# Side-chain replacements in a minibinder for an archaeal macroglobulin domain protein

The target was a macroglobulin domain-containing protein from a Thorarchaeota archaeon.

Target sequence: MYEESYLKSELAPGSNSKKMFVDALDVVTSYKDKQQHLKLAVSVSDLAGYPVFETGVELVIDSPDGTKFSLKGETDPFGIAYFELKNIRRGRWEVVVFNVDHPDYKCATAEGCKSWSIKYV

Starting minibinder: GKYRRALEFFIRFLEARRSDPRAREILRRSRELLRRVRAAGDDDEAAVYEGLYRLAESAPSSRISGFLARLLRFEEDDDNVDFDDDFLRAQ

The predicted pose of the binder on its target:
């Protein structure tokens, strides 16, 4: 078999440009004026590790008192969506990346955009 | 100050990735920045921030630049952010 790998732009660098995944979910606390806050970040990248800009991200938060609510945001040029919950109560917080959506990208695998974290405050 | 501590934390992140030539490149630059910050005596937090931002822009890996960007963004507010060992290990 003699194949000519010649003029096909389909073999361009970054052949993974149509797939994305969540490569980090940060959940950290901060403190100011006698109040604790929860700071959150979701990082979305392609398979080559490059950021995926303007990706919609939805988190579902489970608070210590058992209530659930969602937060929506969009990734910046570093591929990061940031969120903050002010004046949080102590206890077990669960953060789930519920949805990741971009018009030009699909999640690389069923698990590639699934992420969750538990933070005890 | 807080950006000096962020720089020290970022260096720990890079040291854990010393086998990666891209992390080693940024590690040398980060240590040089820290040396200059320490030699100045007083923390010039604006200068430390600017140095960290330039490191983020020029990092050869989006994982490295992304981590530093998240550190800097979390520190932008005047909150006292708790970067602990669990956070570092999750990276």
């Amino acid at each position: 078999m003699y194949e000519e790998s010649y003029l096909k732009s389909e073999l361009a660098p970054g052949s993974n440009s149509k797939k994305m995944f969540v490569d980090a979910l940060d959940v950290v606390t901060s403190y100011k004026d006698k109040q604790q806050h929860l700071k959150l970040a979701v990082s979305v990248s392609d398979l080559a590790g490059y950021p995926v800009f303007e990706t919609g991200v939805e988190l579902v938060i489970d608070s210590p008192d058992g209530t659930k609510f969602s937060l929506k945001g969009e990734t910046d040029p570093f591929g990061i969506a940031y969120f903050e919950l002010k004046n949080i109560r102590r206890g077990r917080w669960e953060v789930v990346v519920f949805n990741v959506d971009h018009p030009d990208y699909k999640c690389a695998t069923a698990e590639g955009c699934k992420s969750w974290s538990i933070k005890y405050v | 100050g807080k950006y000096r501590r962020a720089l020290e934390f970022f260096i720990r992140f890079l040291e854990a990735r010393r086998s990666d030539p891209r992390a080693r490149e940024i590690l040398r630059r980060s240590r040089e920045l820290l040396r200059r910050v320490r030699a100045a005596g007083d923390d010039d937090e604006a200068a430390v921030y600017e140095g960290l931002y330039r490191l983020a822009e020029s990092a050869p890996s989006s994982r490295i630049s992304g981590f530093l960007a998240r550190l800097l963004r979390f520190e932008e507010d005047d909150d006292n952010v708790d970067f602990d060992d669990d956070f570092l290990r999750a990276q």

Every structure and effect reported here was computed by prediction, and none was measured.

## Design 1: Asp86Ala

Consider Asp86Ala, which was predicted to leave binding alone. Neither side chain at this position in binder helix 5 made steady contact with the target, so removing the charge apparently cost little. The starting design remained the current lead.

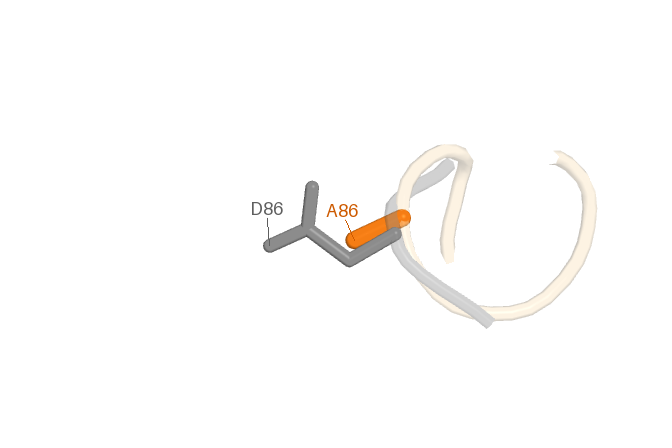
Asp86Ala, with the old side chain gray and the new one orange; target residues, blue in the close-ups, are too distant to appear here. Each close-up shows one of several predicted models, with close polar atoms joined by dashes; the text counts only contacts that most of the models share.

## Design 2: Ser65Tyr

The Ser65Tyr variant was predicted to bind less avidly than the current lead. Ser65, in binder helix 4, grazed target Phe78. Tyrosine might have stacked against that ring, but it found no steady contact, suggesting that its bulk was poorly accommodated. Serine was kept.

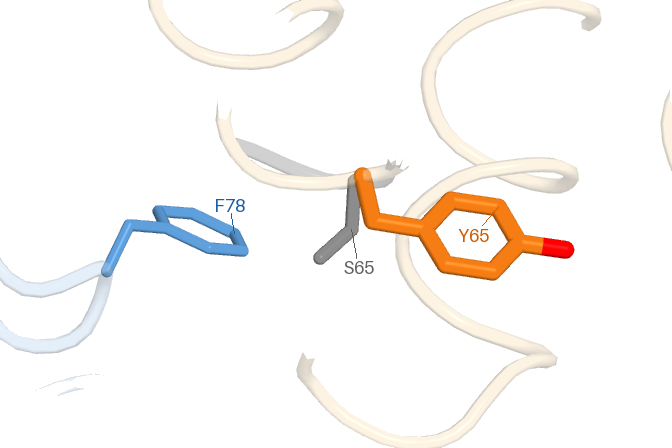
Ser65Tyr beside target Phe78.

## Design 3: Arg70Lys

Arg70Lys was flagged as probably neutral for predicted affinity. Arg70, in binder helix 4, formed a salt bridge with target Asp26 and packed against Asp26, Ala41 and Ile80. Lysine preserved the bridge and lay against target Ala41, Ile80 and Tyr82. Elsewhere, binder Arg63 paired with target Asp23, while binder Phe74 lost its packing on Asp26. Either long, positive side chain seemed to serve, and arginine stayed.

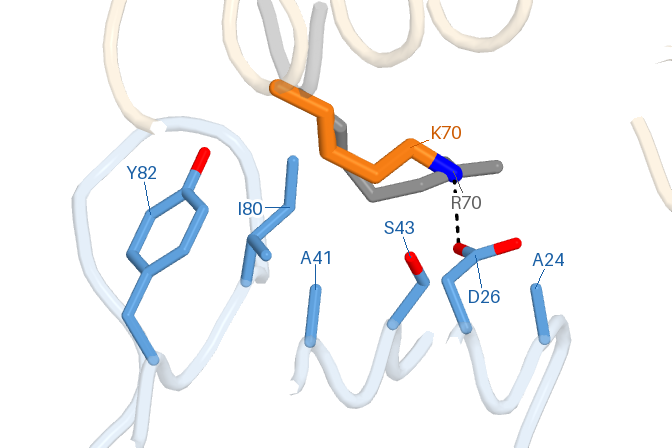
Arg70Lys among target Asp26, Ala41, Ile80 and Tyr82.

## Design 4: Ser65Trp

The computed verdict on Ser65Trp was reduced binding. Like tyrosine, tryptophan gave up the light contact with target Phe78 and made no steady one in return, although the backbone of binder Asp77 gained a hydrogen bond to target Lys32. Position 65 appeared unsuited to large aromatics, and the replacement was dropped.

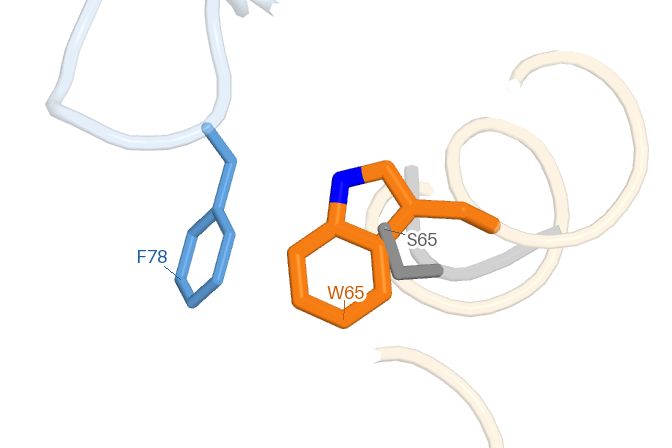
Ser65Trp beside target Phe78.

## Design 5: Asp77Trp

The Asp77Trp form gripped the target less tightly in the prediction. Asp77, in the binder loop after helix 4, formed a salt bridge with target Lys39, despite lying near the like charge of target Glu84. Tryptophan traded that bridge for packing on target Lys39, Tyr82, Phe83 and Glu84.

Binder Ser62 and Asp78 gained contacts, but binder Ala69 and Asp79 lost hydrogen bonds to target Tyr82 and Ser30, respectively, and binder Phe74 left target Leu40. The added surface apparently did not repay the lost polar interactions, so Asp77 stayed.

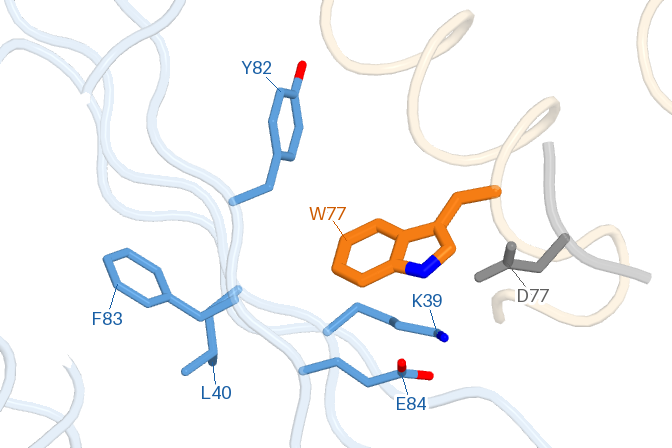
Asp77Trp near target Lys39, Tyr82, Phe83 and Glu84.

## Design 6: Ser62Pro, Glu75Ala and Gln91Asn

When Ser62Pro, Glu75Ala and Gln91Asn were introduced together, predicted binding held steady. In binder helix 4, Pro62 exchanged serine's hydrogen bond to the target Gly49 backbone for packing on target Tyr50. Position 75 had no steady contact before or after, and the terminal Asn91 preserved a hydrogen bond to target Asp26.

Binder Asp77 and Asp78 picked up contacts with target lysines, while binder Ala69 lost its contacts and Asp79 its hydrogen bond to target Ser30. Gains and losses may have canceled. None of the three replacements was adopted.

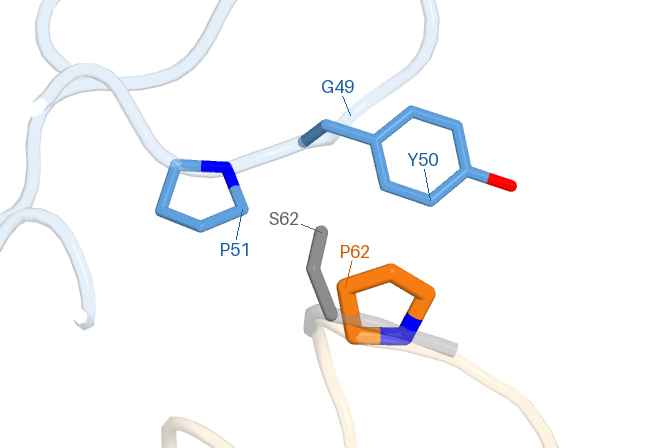
Ser62Pro beside target Gly49, Tyr50 and Pro51.

## Design 7: Asp79Ile

Consider Asp79Ile, which sharply worsened predicted binding. Asp79, in the binder loop, had hydrogen-bonded to target Ser30, formed a salt bridge with Lys39 and packed against both and Lys32. With isoleucine, no reliable bound arrangement emerged. A hydrocarbon side chain can supply neither polar interaction, which probably explained the loss. Asp79 was retained.

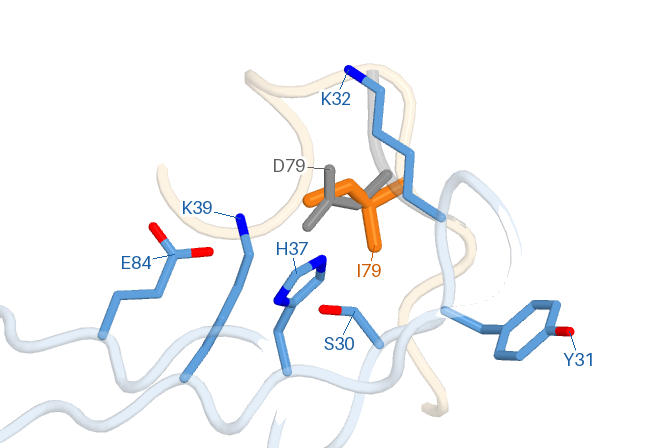
Asp79Ile near target Ser30, Lys32, Lys39 and Glu84.

## Design 8: Phe83Gln

The Phe83Gln variant was predicted to bind far less avidly than the current lead, and could not be placed on the target with confidence. Binder Phe83 had made no steady target contact, so the contacts did not explain this result. Its ring may have helped shape the surrounding loop. Phenylalanine was kept.

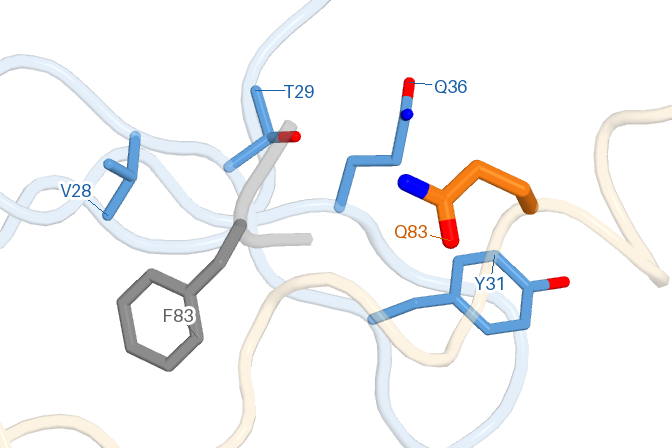
Phe83Gln laid onto the earlier design's pose, near target Val28, Thr29 and Tyr31.

## Design 9: Ser62Pro, Asn80Asp and Phe87Val

The combination of Ser62Pro, Asn80Asp and Phe87Val was flagged for a predicted affinity gain. Pro62 packed on target Gly49 and Tyr50 in place of serine's hydrogen bond. In the binder loop, Asp80 kept the backbone-to-backbone hydrogen bond with target Tyr31 and added packing against that residue. In helix 5, Val87 only brushed target Asp26, Val27 and Val28, where phenylalanine had packed on Asp26 and Val28.

Binder Phe83 now rested on Val28, perhaps using room freed by the smaller valine, while binder Ala69 lost its hydrogen bond to target Tyr82. This design alone could not apportion the credit. It became the current lead, carrying all three replacements.

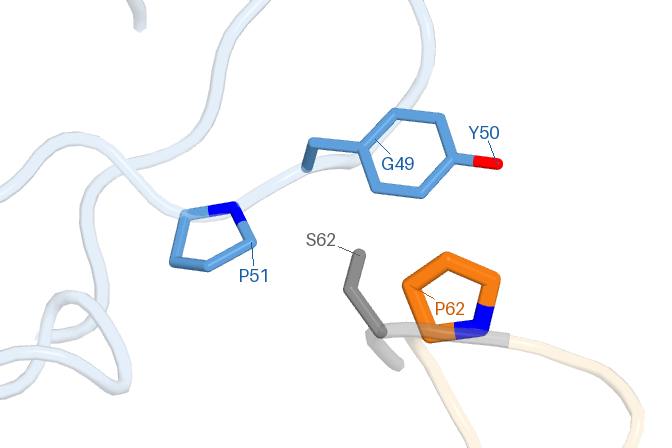
Ser62Pro beside target Gly49, Tyr50 and Pro51.

## Design 10: Asp80Asn

The computed verdict on Asp80Asn was reduced binding. Asparagine still hydrogen-bonded to the backbone of target Tyr31 but no longer packed on that residue, and binder Asp79 lost its packing on target Lys39. This single reversal suggested that Asp80 had contributed to the preceding gain, perhaps by seating the acidic loop better along a lysine-rich surface. Asp80 stayed.

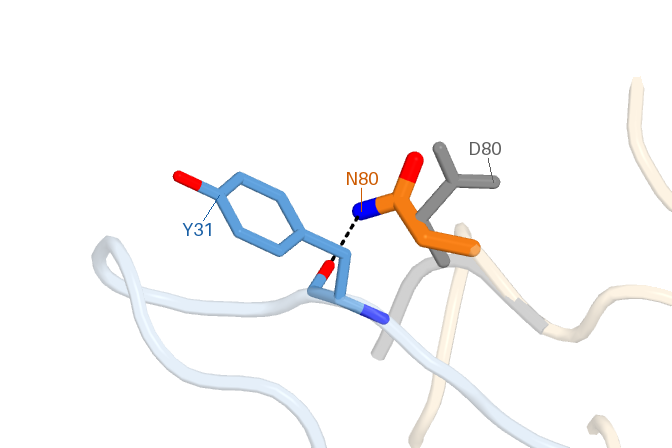
Asp80Asn beside target Tyr31.

## Design 11: Arg70Asn

The Arg70Asn form was predicted to grip the target far less tightly. In the current lead, binder Arg70 paired with target Asp26 and packed on Asp26, Ser43 and Ile80. Asparagine yielded no dependable model of the complex. Since lysine had been tolerated, the position probably needed length and positive charge, both of which asparagine lacks. Arginine was retained.

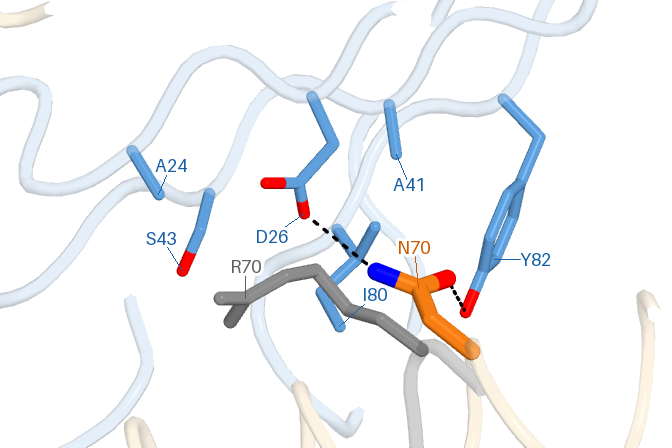
Arg70Asn among target Asp26, Ala41, Ser43 and Ile80.

## Design 12: Ala69Val

When Ala69Val was introduced into the current lead, predicted binding improved. Ala69, in binder helix 4, had packed only on target Phe78, whereas valine also reached target Ile80. Its two extra methyl groups plausibly covered more of this hydrophobic patch without crowding it. This design became the current lead.

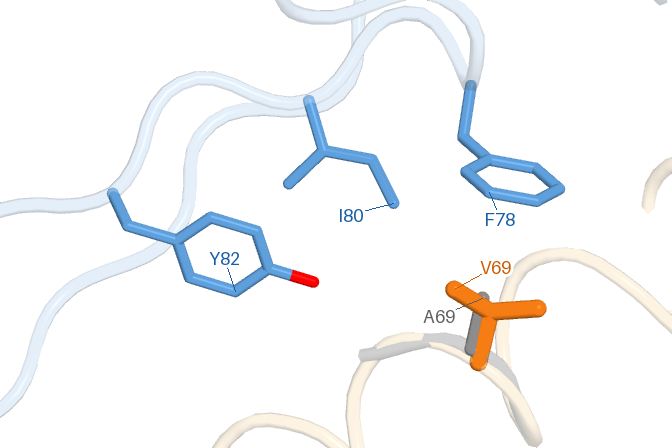
Ala69Val beside target Phe78, Ile80 and Tyr82.

## Design 13: Ser30Ala, Asp78Val and Asp82Glu

Consider Ser30Ala, Asp78Val and Asp82Glu, which together greatly worsened predicted binding and left the binder's placement uncertain. Binder Ser30, in helix 2, had made no steady target contact. In the loop, Asp78 had packed on target Lys32 and formed a salt bridge with it, while Asp82 had shared a backbone hydrogen bond with target Thr29. Either loop replacement could have been responsible, but this design did not separate the three. All were discarded.

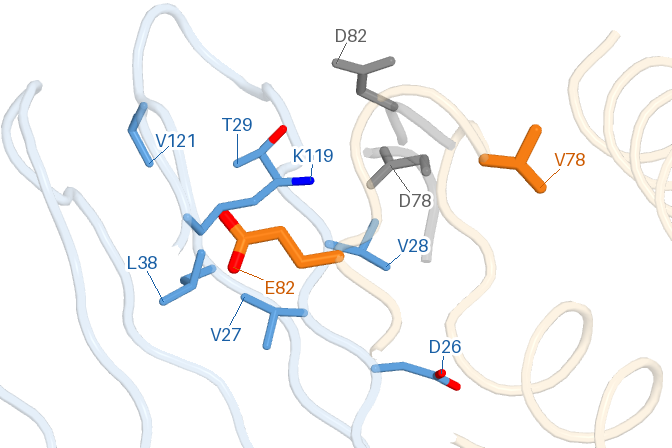
Asp82Glu and Asp78Val laid onto the earlier design's pose, with target residues including Val28, Thr29 and Lys119.

## Design 14: Phe83Trp

The Phe83Trp variant was predicted to bind less avidly than the current lead. Both rings packed on target Val28, and binder Val81 even gained packing on target Lys39, so the contacts offered no explanation. Together with the glutamine result, this suggested that the loop preferred a nonpolar ring of phenylalanine's size. Phe83 stayed.

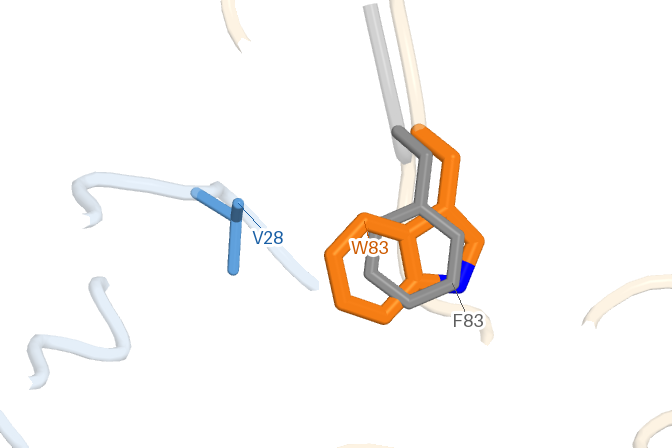
Phe83Trp beside target Val28.

## Design 15: Asp78Val

Asp78Val on its own was flagged for a large predicted affinity loss, with no trustworthy bound structure. Valine could not reproduce the salt bridge to target Lys32, and its branched side chain may also have distorted the binder loop. This replacement was therefore sufficient to account for the outcome of Design 13. Asp78 was kept.

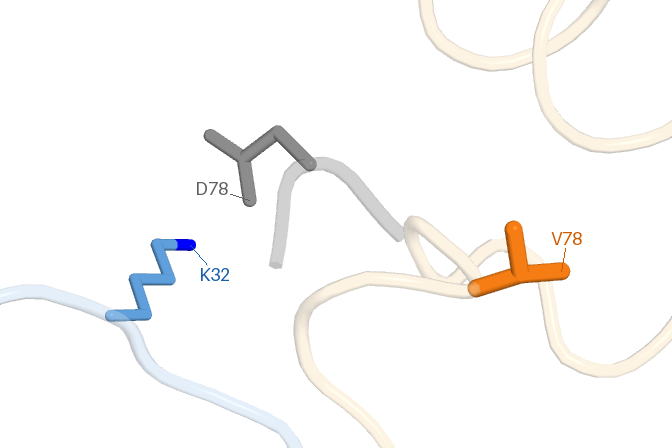
Asp78Val laid onto the earlier design's pose, beside target Lys32.

## Design 16: Asp80Asn

The computed verdict on Asp80Asn, now alongside binder Val69, was again reduced binding. The backbone hydrogen bond to target Tyr31 survived, but the packing on it disappeared as before. New contacts from binder Phe74 to target Lys39 and from binder Val81 to target Val28 apparently did not compensate. Aspartate was retained.

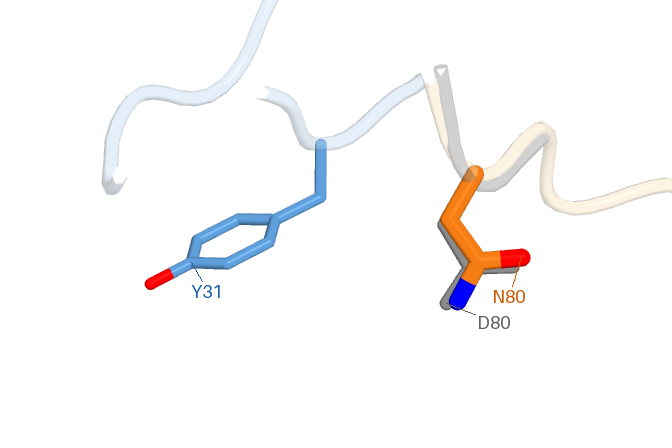
Asp80Asn beside target Tyr31.

## Design 17: Ala16Arg, Val69Ala and Asp78Val

The form carrying Ala16Arg, Val69Ala and Asp78Val was predicted to grip the target far less tightly, and had no credible bound arrangement. Ala16, in binder helix 1, had made no steady target contact. The other replacements removed the valine that reached target Ile80 and the aspartate that paired with target Lys32. Asp78Val alone had been similarly damaging, so nothing could be concluded about Arg16. The current lead stood.

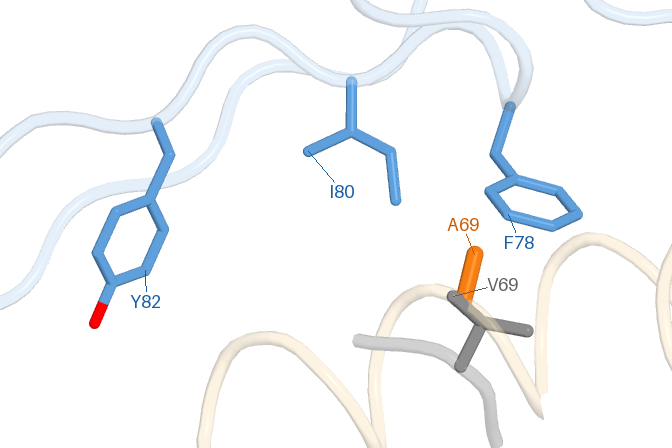
Val69Ala beside target Phe78, Ile80 and Tyr82.

## The best design and what the target favored

Design 12 was the best overall, with a confidently modeled interface and better predicted binding than the start. It carried Ser62Pro, Ala69Val, Asn80Asp and Phe87Val.

Final sequence: GKYRRALEFFIRFLEARRSDPRAREILRRSRELLRRVRAAGDDDEAAVYEGLYRLAESAPSPRISGFLVRLLRFEEDDDDVDFDDDVLRAQ

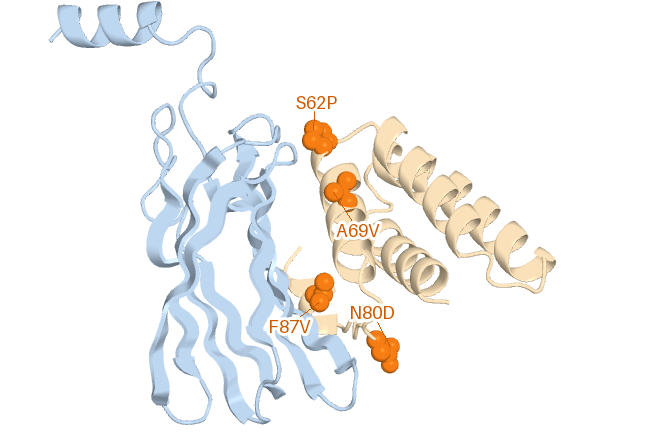
The final complex, with the target pale blue, the binder pale orange and side chains that differ from the start as orange spheres.

In binder helix 4, the predictions favored valine over alanine at 69, against target Phe78 and Ile80, and a long, positive side chain at 70, opposite target Asp26. Binder Phe74 covered target Asp26, Val28 and Lys39 through Ala41, and binder Arg73 lay on target Tyr82, although neither was varied. Pro62 and Val87 were compatible with the gain but were never tested singly.

In the following loop, the predictions favored aspartates at 77 and 79 for target Lys39, at 78 for target Lys32, and at 80 beside target Tyr31. They preferred phenylalanine at 83, over target Val28. Backbone hydrogen bonds to target Thr29 and Tyr31, salt bridges from binder Asp84 and Asp86 to target Lys119, and a hydrogen bond from binder Gln91 to target Asp26 completed the modeled interface.

The predictions disfavored large aromatics at binder position 65, a short neutral side chain at 70, asparagine at 80, glutamine or tryptophan at 83, and hydrophobic replacements for the aspartates at 77 through 79.